Our target was a bacterial protein with a carboxymuconolactone decarboxylase-like domain, and the sequence we used may cover just that domain. The site was a mostly helical surface that mixed acidic, basic and nonpolar side chains. The binder was a nanobody of 126 residues.

The target sequence: MREADDKVARGKERIEAMGKAFFVEALERNDAEMLKQMESLQDWAGRDGALLARIKTLMSLLGDAILGHAEGVRAIAQRARDQGATEQEIAETVRMAFLCAGLPGLVTGTHAFGK

The starting nanobody: QVQLVESGGGLVQAGGSLRLSCAASGRTSSIDVMGWFRQAPGKEREIVGAIFPKSGVTYYADSVRGRVTISRDYAQNTVYLQMNSLKPEDTAVYYCAALRLFFGSSESDPYWYQYWGQGTQVTVSS

Structure prediction before any mutation:
């Protein structure tokens, strides 16, 4: 179960006071090394390698679809397009959401197509 | 580390227009989305709109659709918020924010934006 609404309300108040996201400030205060490593892992794992960054972004789209993150699907699909993903590549990724998670994965995955 | 500086706020008459700017510096190449948010006194911070700077694709909240335009100068790492037909209800502190997307995040949720400007006051008189 996601506690996003409660976290969003508390995060908004702290952003006003500090000019940073709640989780960034929390990590800076409580585990600054984790924040540094998170950014480093995103860079290292996300760059072109045996799989191009575009393909890794499509894999993240699939993950968001499987887990029901509809707004995440929309956002990461746009990142994939910015990396050169075609609409056909996005559509095939959404097909995989059906194969991986059935109708819930497909339904959430369709947010990749909408505005 | 990304630093964001807003400018362009001020007092304007209802029906008027205002352009806000947000200059980004630092590690800007990792940023996927620049967002504009606002917070009126006693209310929660809400999205106004967002832009994917690399492509120029934009998203707008329904409450401001048709009255605002977000644009960017990608080479200068700057985004703009043009606001037209301003209403007293638009009075708020306006914030620029930057988001590097990761699993589960989205441009519409302020919770995920990692970097924020200090805000600029916009006051719309009736």
């Amino acid at each position: 179960m996601r506690e996003a609404d409660d976290k969003v309300a508390r995060g908004k108040e702290r952003i006003e006071a500090m000019g940073k996201a709640f989780f960034v400030e929390a990590l800076e205060r409580n585990d600054a090394e984790m924040l540094k490593q998170m950014e480093s892992l995103q860079d290292w794992a996300g760059r072109d390698g045996a799989l191009l960054a575009r393909i890794k972004t499509l894999m993240s789209l699939l993950g968001d679809a499987i887990l029901g993150h509809a707004e995440g699907v929309r956002a990461i699909a746009q990142r994939a397009r910015d990396q050169g993903a075609t609409e056909q590549e996005i559509a095939e990724t959404v097909r995989m959401a059906f194969l991986c998670a059935g109708l819930p994965g497909l339904v959430t995955g369709t947010h990749a197509f909408g505005k | 580390q990304v630093q964001l500086v807003e400018s362009g706020g001020g007092l304007v008459q209802a029906g008027g227009s205002l352009r806000l700017s947000c200059a980004a510096s630092g590690r800007t190449s990792s940023i996927d989305v620049m967002g504009w948010f606002r917070q009126a006194p006693g209310k929660e911070r809400e999205i106004v709109g967002a832009i994917f700077p690399k492509s120029g694709v934009t998203y707008y909240a329904d409450s401001v659709r048709g009255r605002v335009t977000i644009s960017r100068d990608y080479a200068q790492n700057t985004v703009y918020l043009q606001m037209n037909s301003l209403k007293p209800e638009d009075t708020a502190v306006y914030y620029c924010a930057a988001l590097r997307l990761f699993f589960g995040s989205s441009e519409s949720d302020p919770y995920w934006y990692q970097y924020w400007g200090q805000g600029t006051q916009v006051t719309v008189s009736s």

Numbering ran sequentially along each chain, without an antibody scheme. All structures and outcomes came from computation, and none from experiment.

At the start, the binder's CDR3 loop made most of the contacts, while CDR2 lay against the target's Gln78 and Asp82. Each design was built on the best one so far, which we'll call the template. Every mutation was in the binder.

## Design 1: positions 101, 108 and 113

As long as leucine 101 to phenylalanine, serine 108 to tyrosine and tyrosine 113 to asparagine were included, the binder was predicted to fall far behind the template. It could not be placed reliably. In the template, Leu101 nestled against the target's Ala75, Ile76 and Arg79, Ser108 hydrogen-bonded to Glu71, and Tyr113 only grazed Ala21. Larger side chains may have crowded the interface, but we couldn't single one out.

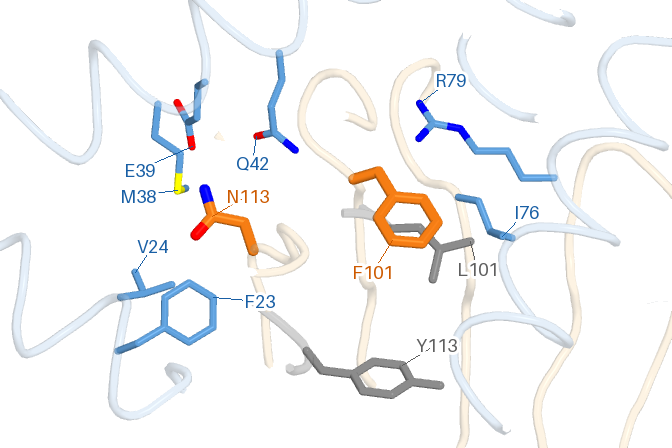
Leucine 101 to phenylalanine and tyrosine 113 to asparagine, overlaid on the earlier pose, with old side chains gray, new ones orange and target residues, including Ile76 and Arg79, blue. Throughout, dashed lines are the polar contacts of just the one model drawn; the text follows the consensus of the predictions, so the two can differ.

## Design 2: position 103

The phenylalanine 103 to serine variant was predicted to associate more readily than the template. In CDR3, the ring had rested against the target's Gly63, Asp64, Leu67 and His69. Serine instead hydrogen-bonded to Asp64, so a small hydroxyl probably suited that carboxylate better. This became the template.

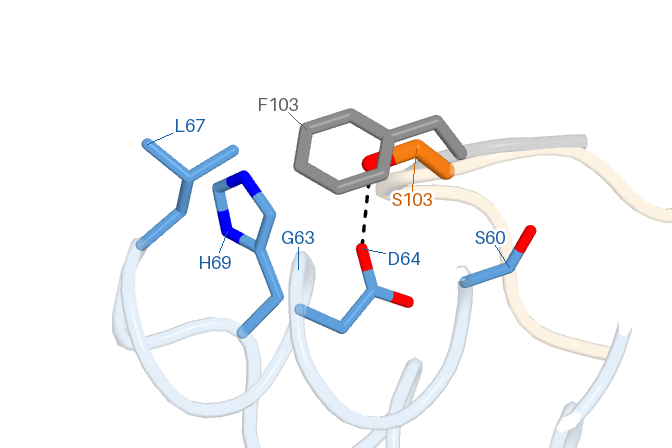
Phenylalanine 103 to serine, with target Asp64, Leu67 and His69.

## Design 3: position 114

For the binder carrying glutamine 114 to tyrosine, predicted association was disfavored relative to the template. This CDR3 glutamine had touched the target's Val24. Tyrosine also reached Phe23 and Met38 and hydrogen-bonded to Gln42, so the contacts didn't explain the decline.

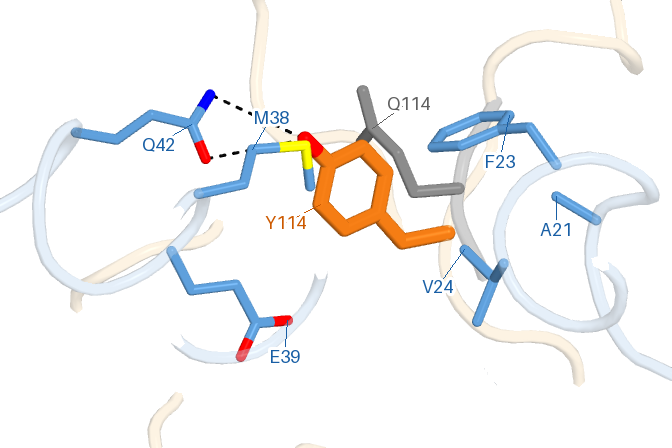
Glutamine 114 to tyrosine, with target Phe23, Val24, Met38 and Gln42.

## Design 4: position 104

As far as predicted binding went, glycine 104 to asparagine was detrimental. The CDR3 backbone kept its hydrogen bond to the target's Asp64, and the new side chain leaned on His69. Perhaps the loop needed glycine's conformational freedom.

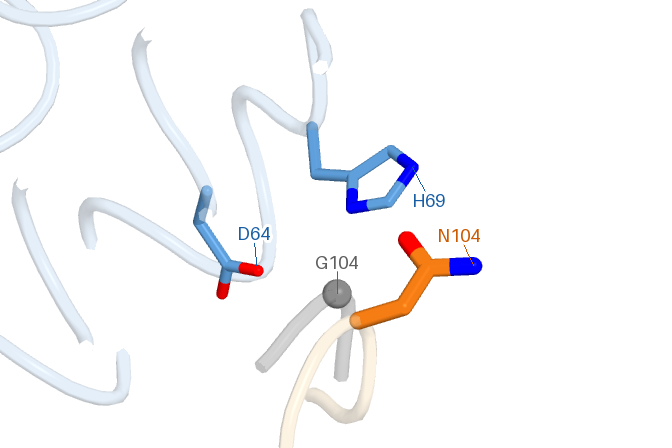
Glycine 104 to asparagine, with target Asp64 and His69.

## Design 5: position 111

With tyrosine 111 to aspartate, the binder's modelled hold loosened. This CDR3 ring had lain against the target's Phe22, whereas aspartate only brushed Val8, Lys12, Ala21 and Phe23. A short, charged group was probably a poor partner for that largely nonpolar patch.

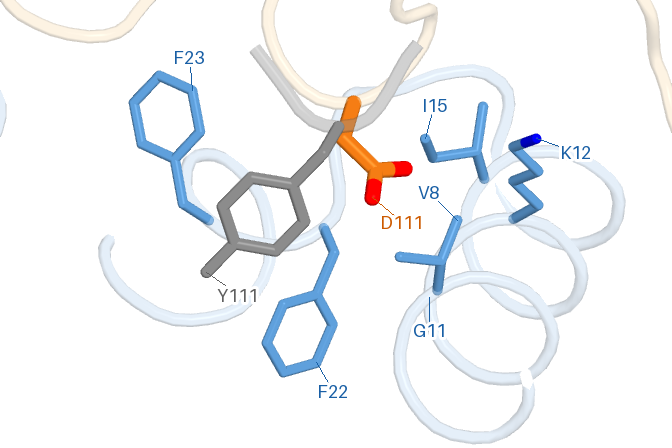
Tyrosine 111 to aspartate, with target Val8, Phe22 and Phe23.

## Design 6: positions 27, 100 and 113

The complex containing arginine 27 to asparagine, arginine 100 to glutamine and tyrosine 113 to tryptophan was predicted to be far weaker than the template's. No dependable pose emerged. Arg27, in CDR1, had formed salt bridges with the target's Glu39 and Asp43, and Arg100, in CDR3, with Asp43. Removing both charges from this acidic patch was a plausible cause, although the larger ring at 113 may have contributed.

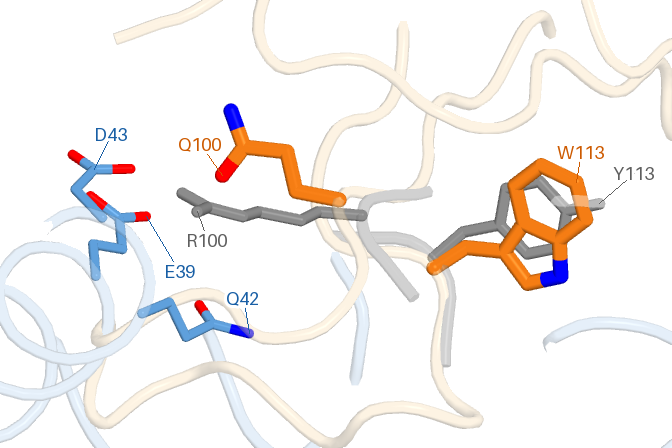
Arginine 100 to glutamine and tyrosine 113 to tryptophan, overlaid on the earlier pose, with target Glu39, Gln42 and Asp43.

## Design 7: position 52

As long as phenylalanine 52 to tyrosine was included, the binder was predicted to track the template closely. Either CDR2 ring rested on the target's Gln78, and the added hydroxyl made no hydrogen bond to the target. We kept phenylalanine.

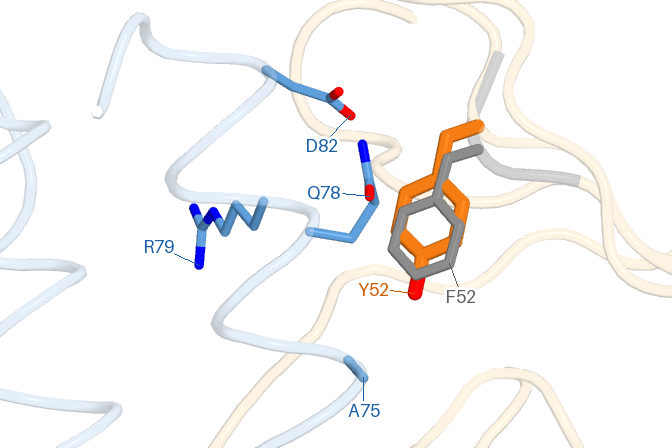
Phenylalanine 52 to tyrosine, with target Ala75 and Gln78.

## Design 8: positions 52, 57 and 107

The variant with phenylalanine 52 to tryptophan, valine 57 to threonine and glutamate 107 to proline was expected to associate less readily than the template. The pose shifted. In CDR2, tryptophan reached the target's Ala75 as well as Gln78, and threonine added a hydrogen bond to Gln78. In CDR3, proline traded a salt bridge with Arg74 for contact with Glu71 and Ala75. The responsible mutation remained unclear.

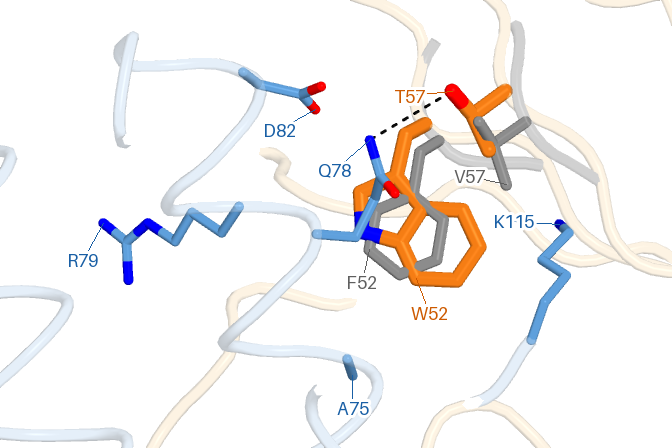
Phenylalanine 52 to tryptophan and valine 57 to threonine, with target Ala75 and Gln78.

## Design 9: positions 57, 100 and 107

For the binder carrying valine 57 to leucine, arginine 100 to glutamine and glutamate 107 to tyrosine, computed association was less favorable than the template's. The pose moved here too. Leucine stayed on the target's Gln78, glutamine gave up Asp43 for Glu39, and tyrosine left Arg74 for Glu71 and Ala75. The lost salt bridges may have outweighed these neutral contacts.

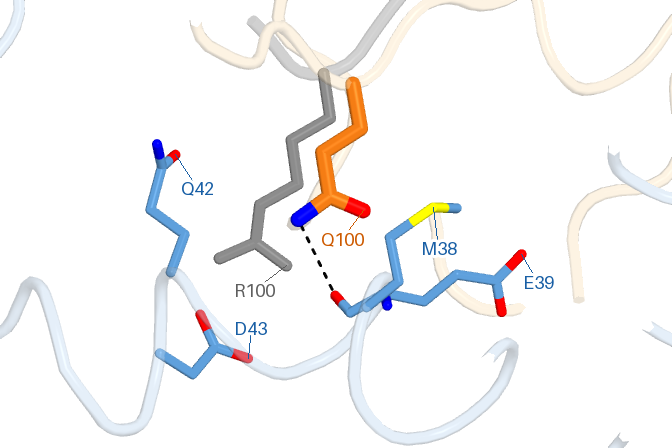
Arginine 100 to glutamine, with target Glu39, Gln42 and Asp43.

## Design 10: position 101

As far as predicted binding went, leucine 101 to arginine was severely detrimental. The model found no convincing placement. Leucine had fitted against the target's Ala75, Ile76 and Arg79, where a long, positive side chain would probably face both crowding and repulsion.

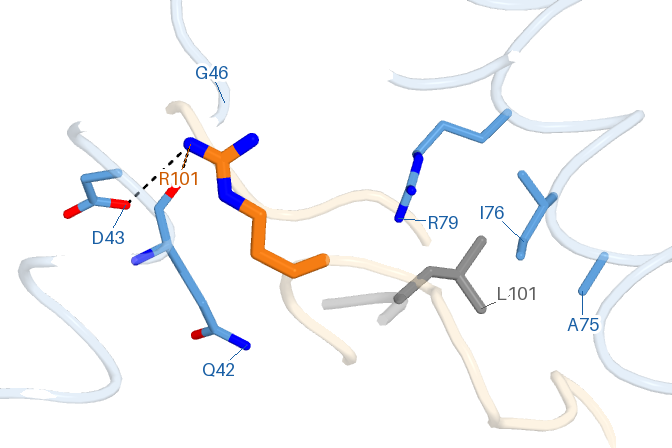
Leucine 101 to arginine, with target Ala75, Ile76 and Arg79.

## Design 11: positions 102, 107 and 111

With phenylalanine 102 to asparagine, glutamate 107 to serine and tyrosine 111 to phenylalanine, the predicted hold loosened sharply. The pose became uncertain. The original CDR3 residues had engaged the target's Phe23, Arg74 and Phe22, respectively. Losing a ring and a salt bridge together may have been too much.

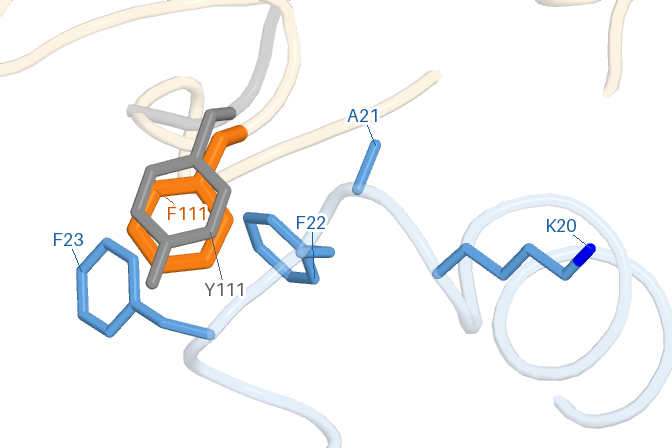
Tyrosine 111 to phenylalanine, with target Phe22 and Phe23.

## Design 12: position 52

The complex with the phenylalanine 52 to threonine variant was predicted to be much less tight than the template's. No reliable arrangement appeared. Threonine was probably too short to replace the ring's broad contact with the target's Gln78.

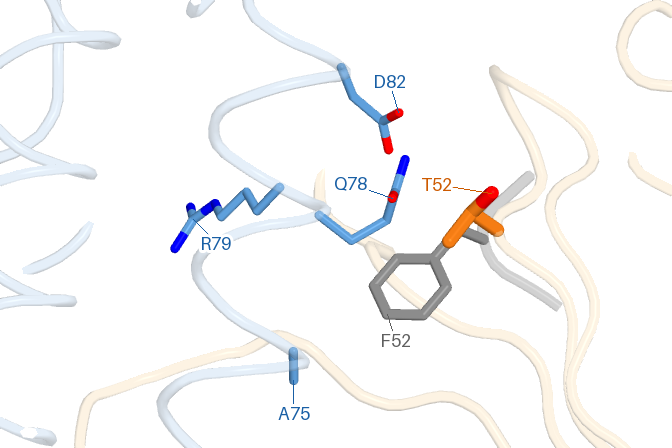
Phenylalanine 52 to threonine, with target Ala75 and Gln78.

## Design 13: positions 52, 55 and 106

As long as phenylalanine 52 to leucine, serine 55 to threonine and serine 106 to glycine were included, the binder was expected to underperform the template badly. Its position was unresolved. Besides the ring on the target's Gln78, these mutations replaced serines hydrogen-bonded to Asp82 and Glu71, respectively. The result fitted a need for an aromatic at 52 without isolating it.

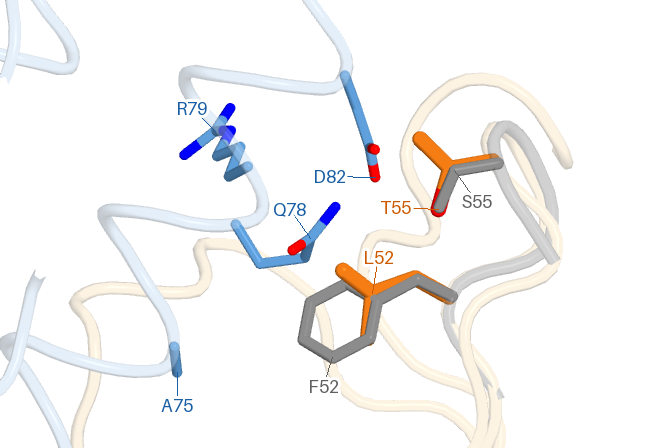
Phenylalanine 52 to leucine and serine 55 to threonine, overlaid on the earlier pose, with target Gln78 and Asp82.

## Design 14: position 104

The glycine 104 to threonine variant was predicted to associate less readily than the template. Like asparagine, threonine kept the backbone bond to the target's Asp64 and added contact with His69. That again suggested the loop was better off without a side chain here.

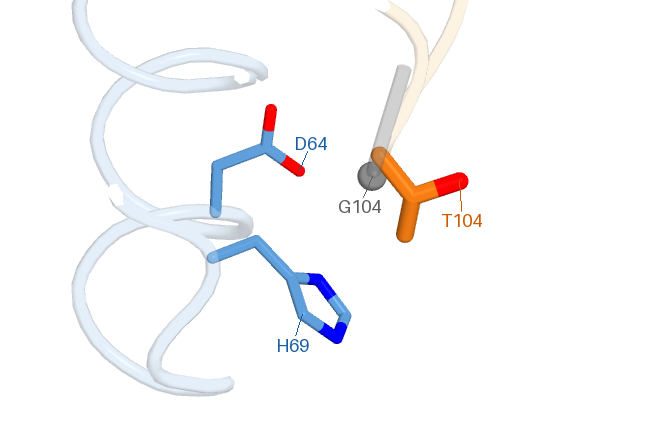
Glycine 104 to threonine, with target Asp64 and His69.

## Design 15: positions 102, 107 and 111

For the binder carrying phenylalanine 102 to tyrosine, glutamate 107 to arginine and tyrosine 111 to phenylalanine, predicted association was favored over the template. The pose shifted, taking the ring at 102 from the target's Phe23 to Met38 and Gln42, and the ring at 111 from Phe22 to Val8. Reversing the charge at 107 switched its salt bridge from Arg74 to Glu71.

The backbones of the binder's Leu101 and Ser105 also gained hydrogen bonds to the target's Gln42 and Gly72, and Arg100 no longer sat close to the like-charged Arg79. The loop as a whole seemed better seated, so no single mutation earned the credit. All three entered the template.

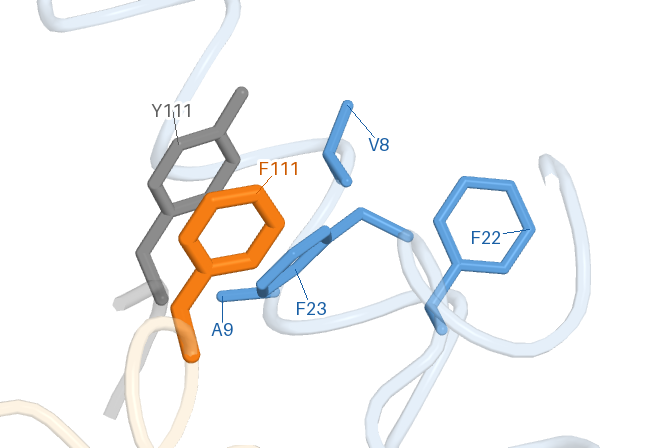
Tyrosine 111 to phenylalanine, with target Val8, Phe22 and Phe23.

## Design 16: position 29

As far as computed binding went, serine 29 to phenylalanine was strongly detrimental. The binder could not be positioned with confidence. This CDR1 serine had no persistent target contact, so lost contacts offered no explanation. A bulky ring might have disturbed the loop.

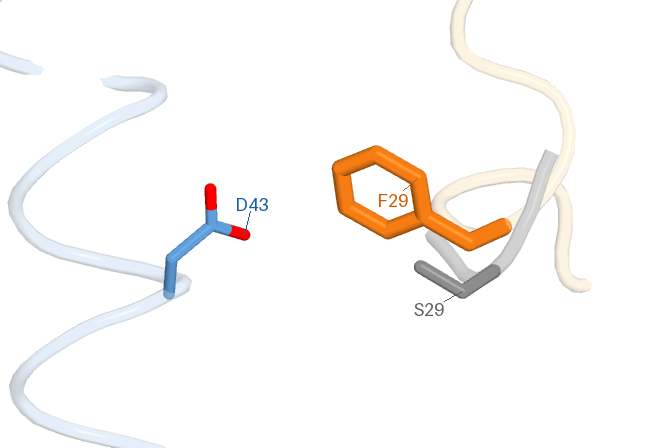
Serine 29 to phenylalanine, with target Asp43.

## Design 17: position 52

With phenylalanine 52 to tyrosine, the predicted hold tightened. The ring stayed on the target's Gln78, and tyrosine now hydrogen-bonded to the backbone of Ala75. This mutation had been neutral earlier, so the shifted pose had probably brought that backbone within the hydroxyl's reach. We kept it.

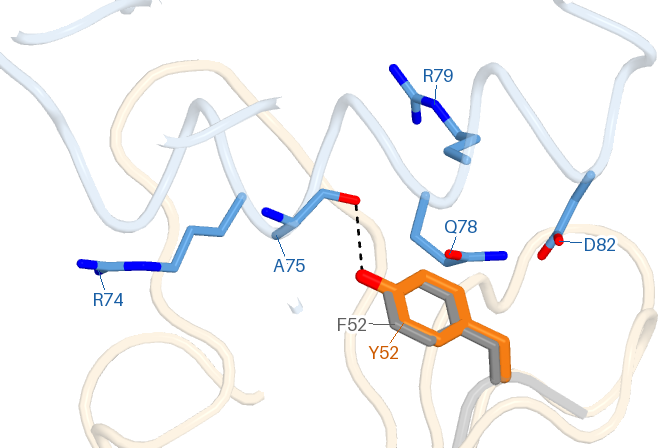
Phenylalanine 52 to tyrosine, with target Ala75 and Gln78.

## What the predictions favored

That last design was the best overall, with Tyr52, Tyr102, Ser103, Arg107 and Phe111 as its new residues. It was predicted to bind far better than the start, although confidence in its interface was only moderate.

The final nanobody: QVQLVESGGGLVQAGGSLRLSCAASGRTSSIDVMGWFRQAPGKEREIVGAIYPKSGVTYYADSVRGRVTISRDYAQNTVYLQMNSLKPEDTAVYYCAALRLYSGSSRSDPFWYQYWGQGTQVTVSS

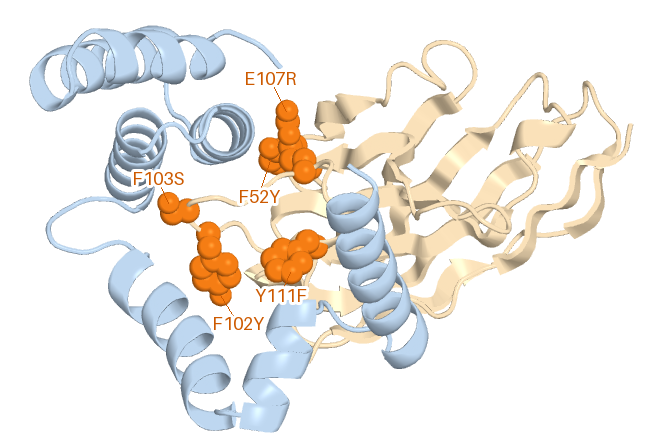
The whole final complex, with the target pale blue, the binder pale orange and side chains that differ from the start as orange spheres.

So what did this target want? The predictions favored a CDR3 with leucine at 101 against the target's Ala75 and Arg79, a small hydroxyl at 103 for Asp64, and glycine at 104. They favored aromatics at 102, beside Met38 and Gln42, and at 111, near Phe22. Arg107 arrived with those rings and ended up against Arg74 and Ala75, so its salt bridge to Glu71 was not a constant feature.

In CDR2, they favored an aromatic at 52 on the target's Gln78, preferably tyrosine once it could reach the Ala75 backbone. The best design also kept the binder's Arg27 and Arg100 paired with the target's Asp43, Asp32 with Arg79, and Ser55 with Asp82, though none was tested alone.

The predictions argued against threonine at 52, arginine at 101, aspartate at 111, and added bulk at 29, 104 or 114, even where that bulk touched more of the target.